User: The target is a MaoC/PaaZ C-terminal domain-containing protein from Virgibacillus: MKFHEFTVDDTFFTDEVHMTKEKIIEFAQAYDPQFLHTDEEAAKEGPYGSITASSFHVLIAVWSEFIKMDILGEDSRGSLGVDKIQWQGPVRPGDTLTGIFKVINIKEITDKTRGIVSLEATILNQRGQEVVKGKIEVFAAV

The starting binder is a nanobody: QVQLVESGGGLVQVGGSLRLSCVVSGSIKSLLLMGWYRQAPGKRREMVADITRRGRTNYAGSVKGRFTISRDNAKKTSYLQMNNVKPEDTGVYYCRLNSNGPYWGQGTQVTVSS

The two are predicted to dock like this:
Amino acid sequence: MKFHEFTVDDTFFTDEVHMTKEKIIEFAQAYDPQFLHTDEEAAKEGPYGSITASSFHVLIAVWSEFIKMDILGEDSRGSLGVDKIQWQGPVRPGDTLTGIFKVINIKEITDKTRGIVSLEATILNQRGQEVVKGKIEVFAAV
Amino acid sequence: QVQLVESGGGLVQVGGSLRLSCVVSGSIKSLLLMGWYRQAPGKRREMVADITRRGRTNYAGSVKGRFTISRDNAKKTSYLQMNNVKPEDTGVYYCRLNSNGPYWGQGTQVTVSS
């Protein structure tokens, strides 16, 4: 979608992501090797009572499903950044995640070749509980 | 009330050809990614092919070189040309559209007989 095709309150819903134990451990061993995400027996004695996914894994897995929707696609002109990401709850083996990406702001800039689209990202588990919330700002082609 | 309607499914002999069509109806802001998925009995639904609004294609390895996806944006239609079909191509074929969310058709049965 081109910059001018976006409207405030436009809302995009991703496909489901299945968070298997094997994927949780594999990601965490490479990128977030905390015992909470890699060691089932130690994690049982931890604050969540079970192994949990890295919160970065949760974010990236759902962001990948958003990218696969091809909303920006070839109209992507990079990213401005991410603002205020909150880890609101644990993700456990067998959880299913969906992403809701809502346009909360649209800003023209002096670079008249692109504009800023601000997306509120909300990630929900299969029970409708928010596990991640944040703001992602991207550039879309004019 | 976006609706996706598949057509062109049925019985086809091994090595034969079949063309699936998916027509999008209803009020929709943008036709973005269009695709085809399939589900064999007892298996998970898998991607077969997709095509972007500007015509860039992607294929599952199992169908590359045998299947061709195309689209007609004016007719709000995607097509899956299935050539040289194999028994493993048997399943229910679902049309998919990305817009404000994922939309799915009801599915059309494709059965490859020997």

Where do they meet?

Expert: Mainly at the target's N-terminal stretch and the helix end and loop around its M69. With each chain numbered sequentially, binder L32, N98 and P102 lie against target M1, I71, M69 and F13. Binder K29, R53, R54, R56 and R96 form salt bridges with acidic target residues. All structures and binding effects here, however believable, are computed rather than measured.

User: True or false: R56Y in CDR2 costs the binder some binding.

Expert: True, a large loss is predicted. Binder R56 pairs with target E74, and the mutant has no reliable pose. Tyrosine lacks the positive charge, which may help hold the starting arrangement. The starting design remains the baseline, the best so far, on which each mutant is built.

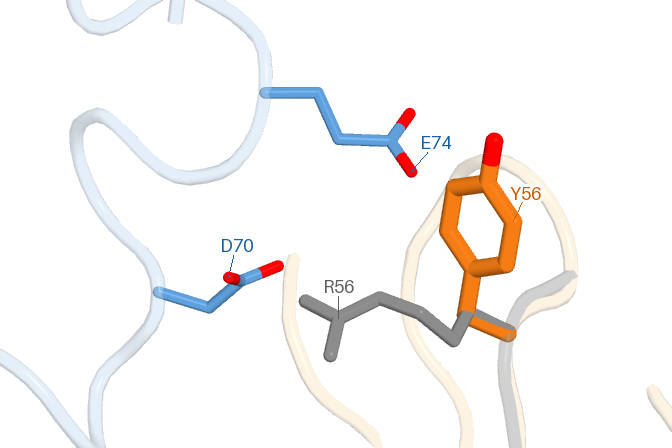
R56Y laid onto the earlier pose near target D70 and E74, with the old side chain gray, the new one orange and target residues blue. Only one of the repeated predictions is pictured each time, with dashes for its possible hydrogen bonds; only those that persist from model to model count as bonds in the text.

User: What's the binding outcome of L32Y in CDR1?

Expert: A large predicted reduction. Leucine rests against target M1 and I71, whereas the tyrosine mutant cannot be placed with confidence. A rigid, bulkier ring may fit poorly there.

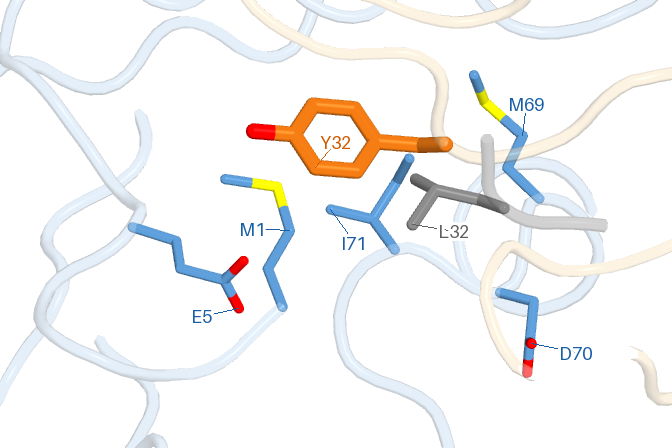
L32Y beside target M1, D70 and I71.

User: Does binding survive G101W in CDR3 intact?

Expert: No, it is predicted to weaken. Glycine only grazes target F13 and M69, and the mutant's pose is uncertain. Tryptophan might crowd that space or restrict a loop shape that glycine allows.

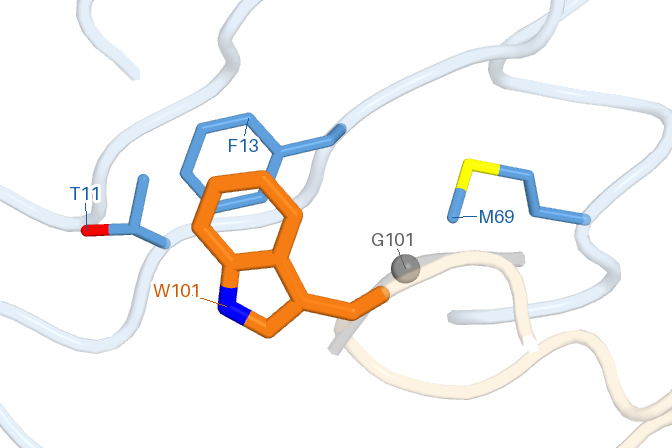
G101W laid onto the earlier pose near target T11, F13 and M69.

User: Do R53S and N100S together weaken the interaction?

Expert: Yes, the modelled interaction weakens greatly. In the baseline, binder R53 forms a salt bridge with target E5, and binder N100 shares a backbone hydrogen bond with target F13. No dependable pose emerges for the mutant. Serine can still make backbone bonds, so the lost charge is a suspect, but this pair cannot separate the effects.

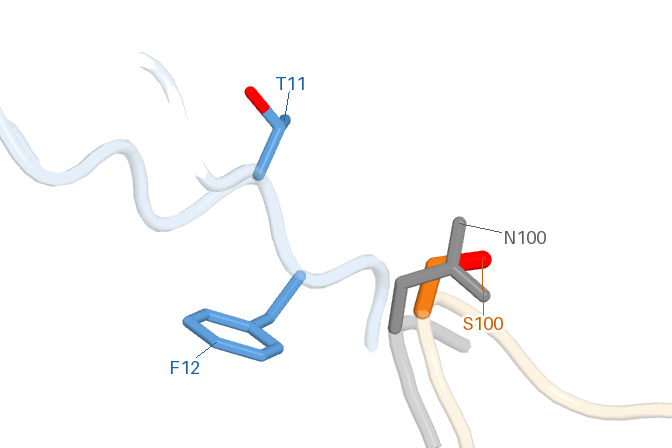
N100S beside target T11 and F12.

User: True or false: R53I alone makes a weaker binder.

Expert: True, it is predicted to be weaker. Isoleucine cannot replace the salt bridge to target E5, which plausibly explains the loss, though the mutant's contacts are unresolved.

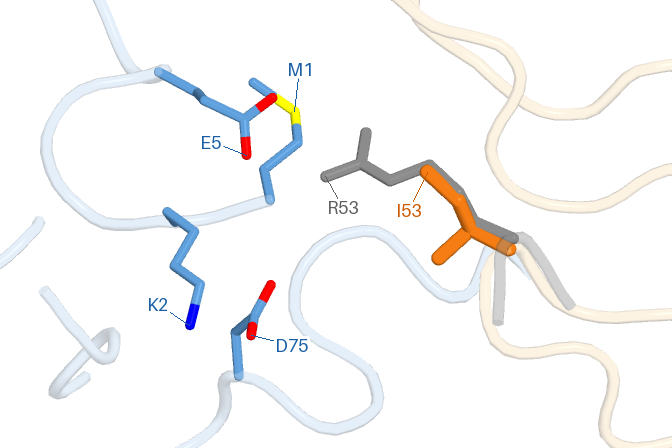
R53I laid onto the earlier pose near target M1, K2, E5 and D75.

User: Would one expect S99F to bind less well than the baseline?

Expert: No, better binding is expected, and S99F joins the baseline. In CDR3, serine only brushes target F12, M69 and I71, while phenylalanine settles against target D10 and F12, probably burying more nonpolar surface.

The pose also shifts. Binder L32 reaches target F12, binder L33 meets target M69, and binder Y37 hydrogen-bonds to target D15. Binder R54 escapes the like charge of target K2, while the binder's R56 salt bridge and its N100 bond to target F13 disappear.

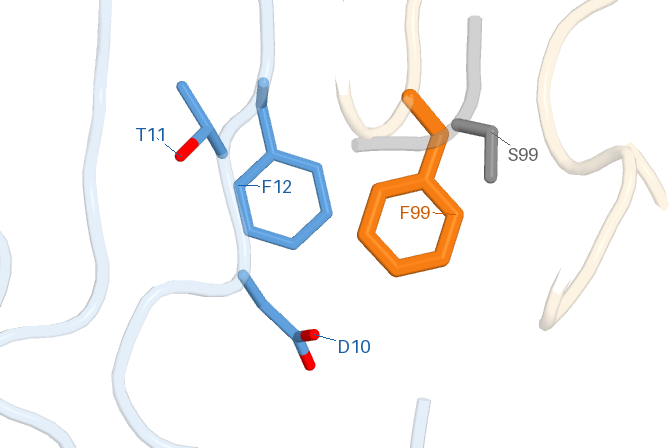
S99F near target D10, T11 and F12, with the old binder laid onto the new pose.

User: True or false: T52N with N100Q costs some binding.

Expert: False; predicted binding is about the same, and neither edit is kept. Binder position 52 still hydrogen-bonds to target D70, with less packing. Binder position 100 keeps its backbone pairing with target T11 but loses a further bond to it. Elsewhere, binder R44 meets target H18, binder R54 nears target K2, and binder L32 leaves target F12. The preserved bonds may explain the tolerance.

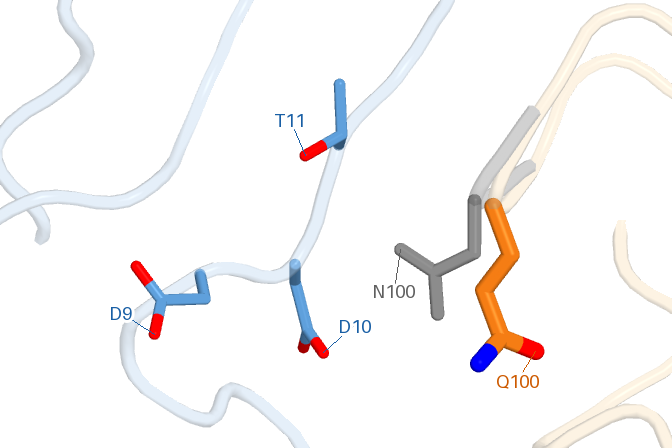
N100Q beside target D9, D10 and T11.

User: What does L32R do to binding?

Expert: It sharply reduces predicted binding. Leucine touches target M1, F12 and I71, and the mutant finds no convincing pose. With the rest of this baseline unchanged, that nonpolar patch seems unable to accommodate a charge.

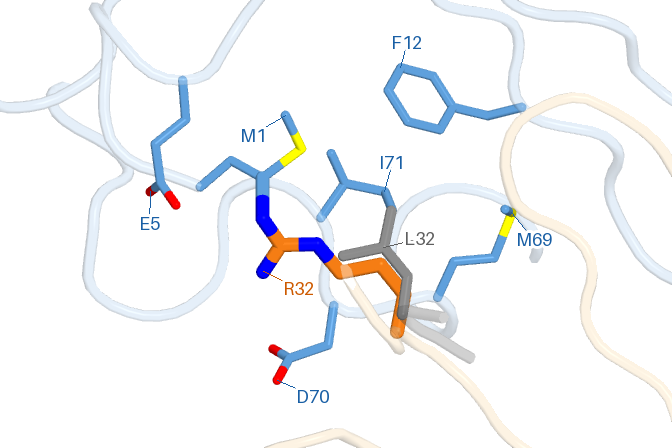
L32R near target M1, F12, D70 and I71.

User: Does binding come through F99V intact?

Expert: No, computed binding falls steeply. Valine still touches target F12 but loses target D10, and binder L32 also parts from target F12. The short, branched side chain probably cannot fill the ring's space.

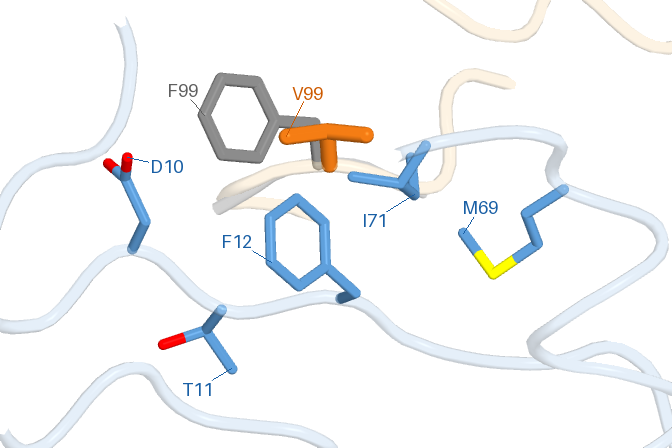
F99V near target D10, F12, M69 and I71.

User: Does N98W in CDR3 weaken the interaction?

Expert: Yes, greatly, by prediction. Asparagine lies against target F13 and M69 and hydrogen-bonds with the F13 backbone, while tryptophan keeps only M69. Binder L32, Y37 and T52 also lose interactions. New contacts from binder R44 to target H18 and binder R56 to target E74 apparently cannot compensate, and binder R54 again approaches target K2.

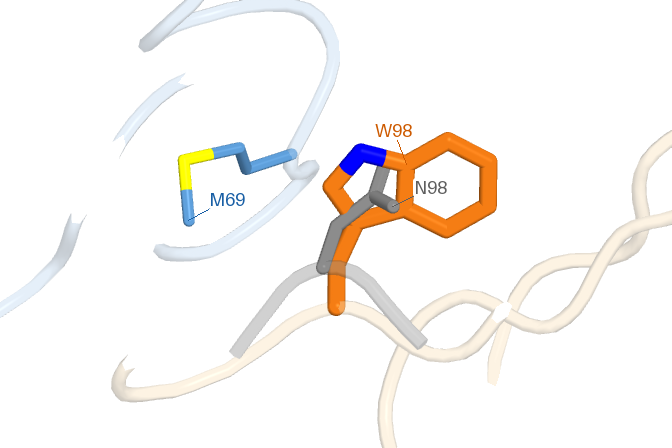
N98W beside target M69, with the old binder laid onto the new pose.

User: True or false: L33R in CDR1 makes a weaker binder.

Expert: True, it is modelled as weaker. Arginine keeps leucine's contact with target M69 and adds a salt bridge to target D15. However, binder D50 now sits near that same aspartate, and their repulsion may offset the new pairing.

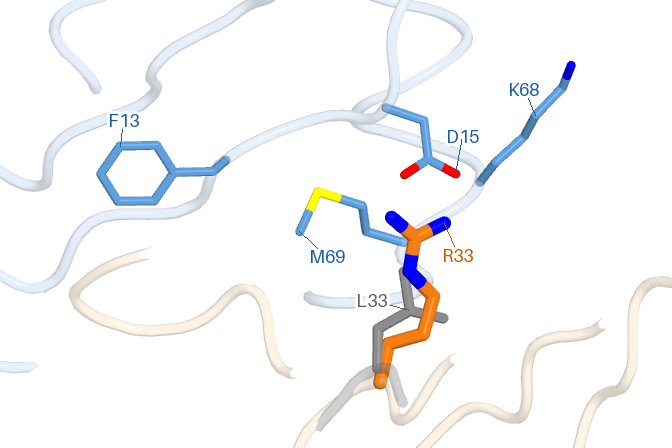
L33R near target F13, D15, K68 and M69.

User: Would the R53T mutant be expected to bind less well than the baseline?

Expert: Yes, it is predicted to bind less well. The salt bridge to target E5 goes, and threonine makes no lasting contact. As with isoleucine, this suggests that arginine's reach and charge are useful here.

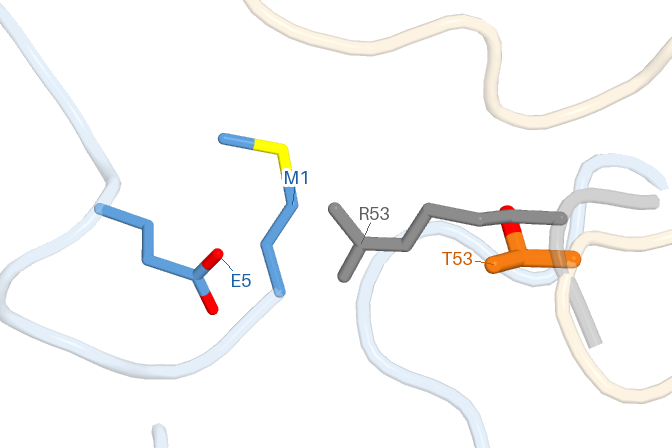
R53T beside target M1 and E5.

User: True or false: combining L32R and N98W costs binding.

Expert: False; predicted binding improves, and both edits enter the baseline. The pose shifts. Binder R32 keeps target M1 but trades F12 and I71 for target D70, lying against it and hydrogen-bonding to its backbone. Binder W98 gives up target F13, keeps M69, and both touches and hydrogen-bonds to target D15.

Binder K29 and S30 also close onto target M1, and the backbone of binder R53 bonds to target D70. Binder Y37 leaves target D15, and binder T52 loses its hydrogen bond. Each edit alone is strongly unfavorable, so the pair seems to support an arrangement that neither sustains separately.

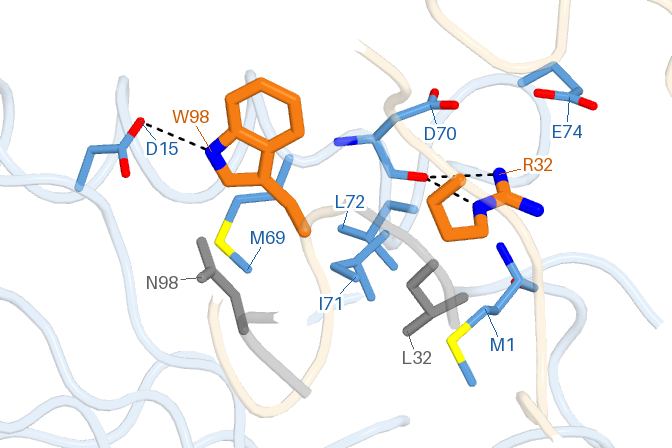
L32R and N98W near target M1, D15, M69 and D70.

User: What's the binding outcome of R54S in CDR2?

Expert: A predicted improvement, so it is carried forward. Arginine by now only leans on target E74, without a salt bridge. Serine keeps that contact and adds a hydrogen bond, suggesting that a short, well-placed donor suits this carboxylate better than a long, charged chain.

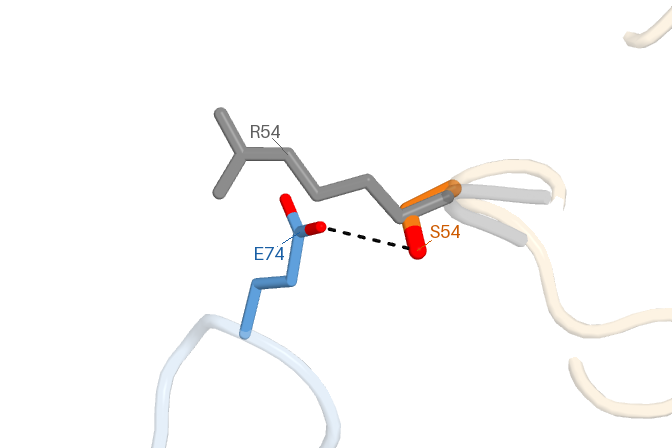
R54S beside target E74.

User: Does binding survive L33R on this baseline?

Expert: No, not intact; it is predicted to weaken. Arginine exchanges leucine's contact with target M69 for packing against target K68 and hydrogen bonds to K68 and D70. Binder R32 gains a bond to the backbone of target I71, but binder F99 loses that residue. The added polar bonds may not repay the lost nonpolar contacts.

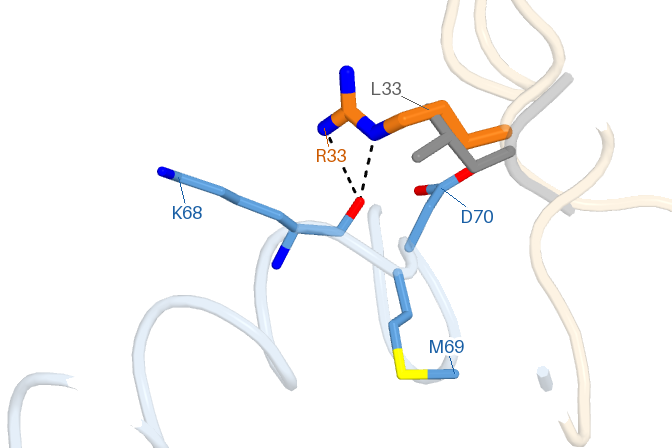
L33R beside target K68, M69 and D70.

User: Do S30D and T52F together weaken the interaction?

Expert: Yes, a severe weakening is computed. Binder S30 sits against target M1 and binder T52 against target D70, but the mutant has no trustworthy pose. Aspartate may be unwelcome on this acidic surface, or phenylalanine may be too bulky. Neither edit is isolated.

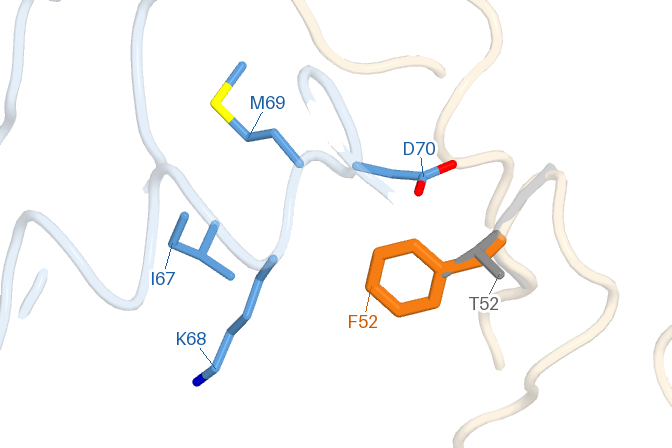
T52F laid onto the earlier pose near target I67, K68, M69 and D70.

User: True or false: R32L with S54T makes a weaker binder.

Expert: True, it is predicted to be much weaker, with no settled pose. Leucine cannot supply arginine's side-chain hydrogen bonding near target D70, and threonine's extra methyl might disturb the bond to target E74. Blame cannot be divided, although binder L32 also fares badly alongside W98 in the single N98W mutant.

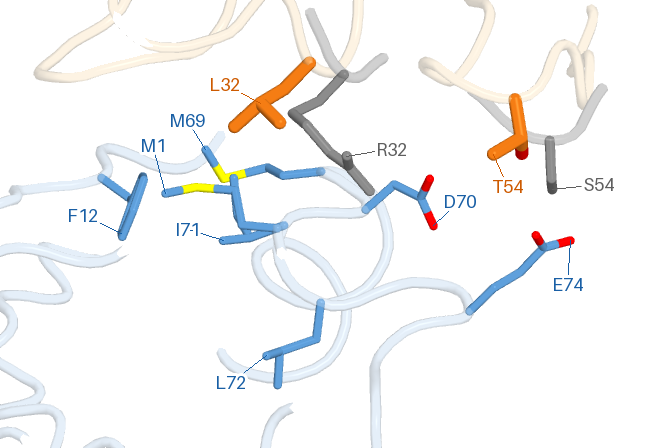
R32L and S54T near target M1, D70, I71 and E74.

User: Would one expect R32N to bind less well than the baseline?

Expert: Yes, it is expected to bind far less well. Asparagine keeps both interactions with target D70 but loses target M1. Binder L33 and F99 part from target M69 and I71 respectively, and binder W98 loses its bond to target D15. Binder R53 and N100 regain their starting partners, apparently to little avail. Arginine's length seems to matter as well as its hydrogen bonding.

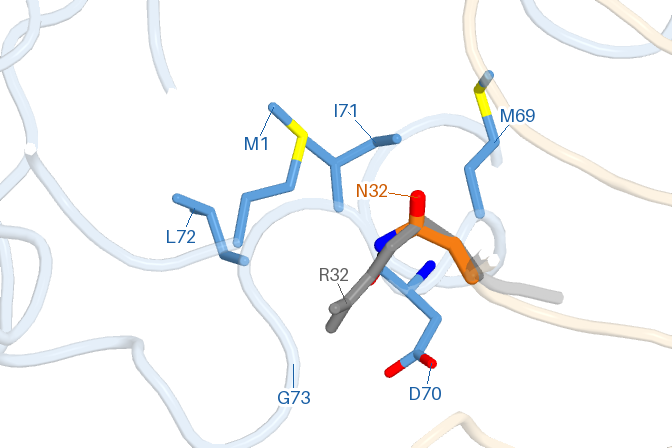
R32N near target M1, M69, D70 and I71.

User: Which design comes out best overall?

Expert: The one carrying L32R, R54S, N98W and S99F. It is predicted to bind far better than the start, with a confidently modelled interface.

Its sequence is: QVQLVESGGGLVQVGGSLRLSCVVSGSIKSLRLMGWYRQAPGKRREMVADITRSGRTNYAGSVKGRFTISRDNAKKTSYLQMNNVKPEDTGVYYCRLWFNGPYWGQGTQVTVSS

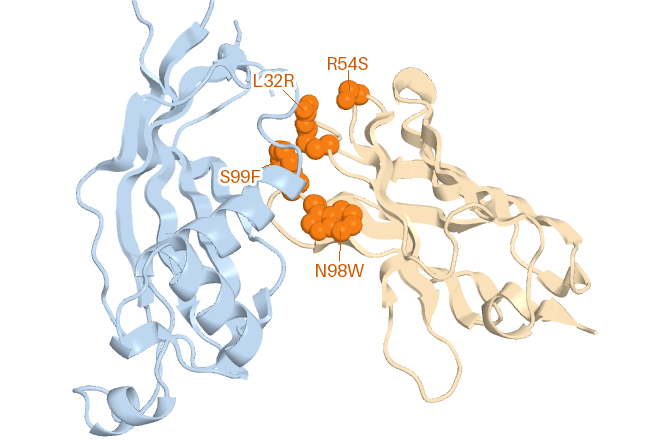
The whole final complex, with the target pale blue, the binder pale orange and the side chains that differ from the start as orange spheres.

User: What does this target want from a binder?

Expert: The predictions favor covering the target's nonpolar M1, F12, M69 and I71 while offering hydrogen bonds or positive charges to the surrounding acids.

In the binder's CDR3, that means an aromatic F99 against target M1, F12 and I71, with W98 on target M69 and joining binder R96 at target D15. In CDR1, a long R32 spans target M1 and D70, but R32 and W98 are favored only together. Binder L33 is best left nonpolar against target M69, and binder K29 ties into target E5, T7 and D10. In CDR2, compact T52 and S54 suit target D70 and E74. Arginine remains the preferred choice at binder position 53, although its final contact is through the backbone.

The predictions disfavor shrinking binder F99 or R32, charging position 33, and placing large rings at positions 32, 56 or 101 of the starting design. They also caution against judging an edit by its new polar bonds alone, or assuming that its effect will hold once another edit changes the pose.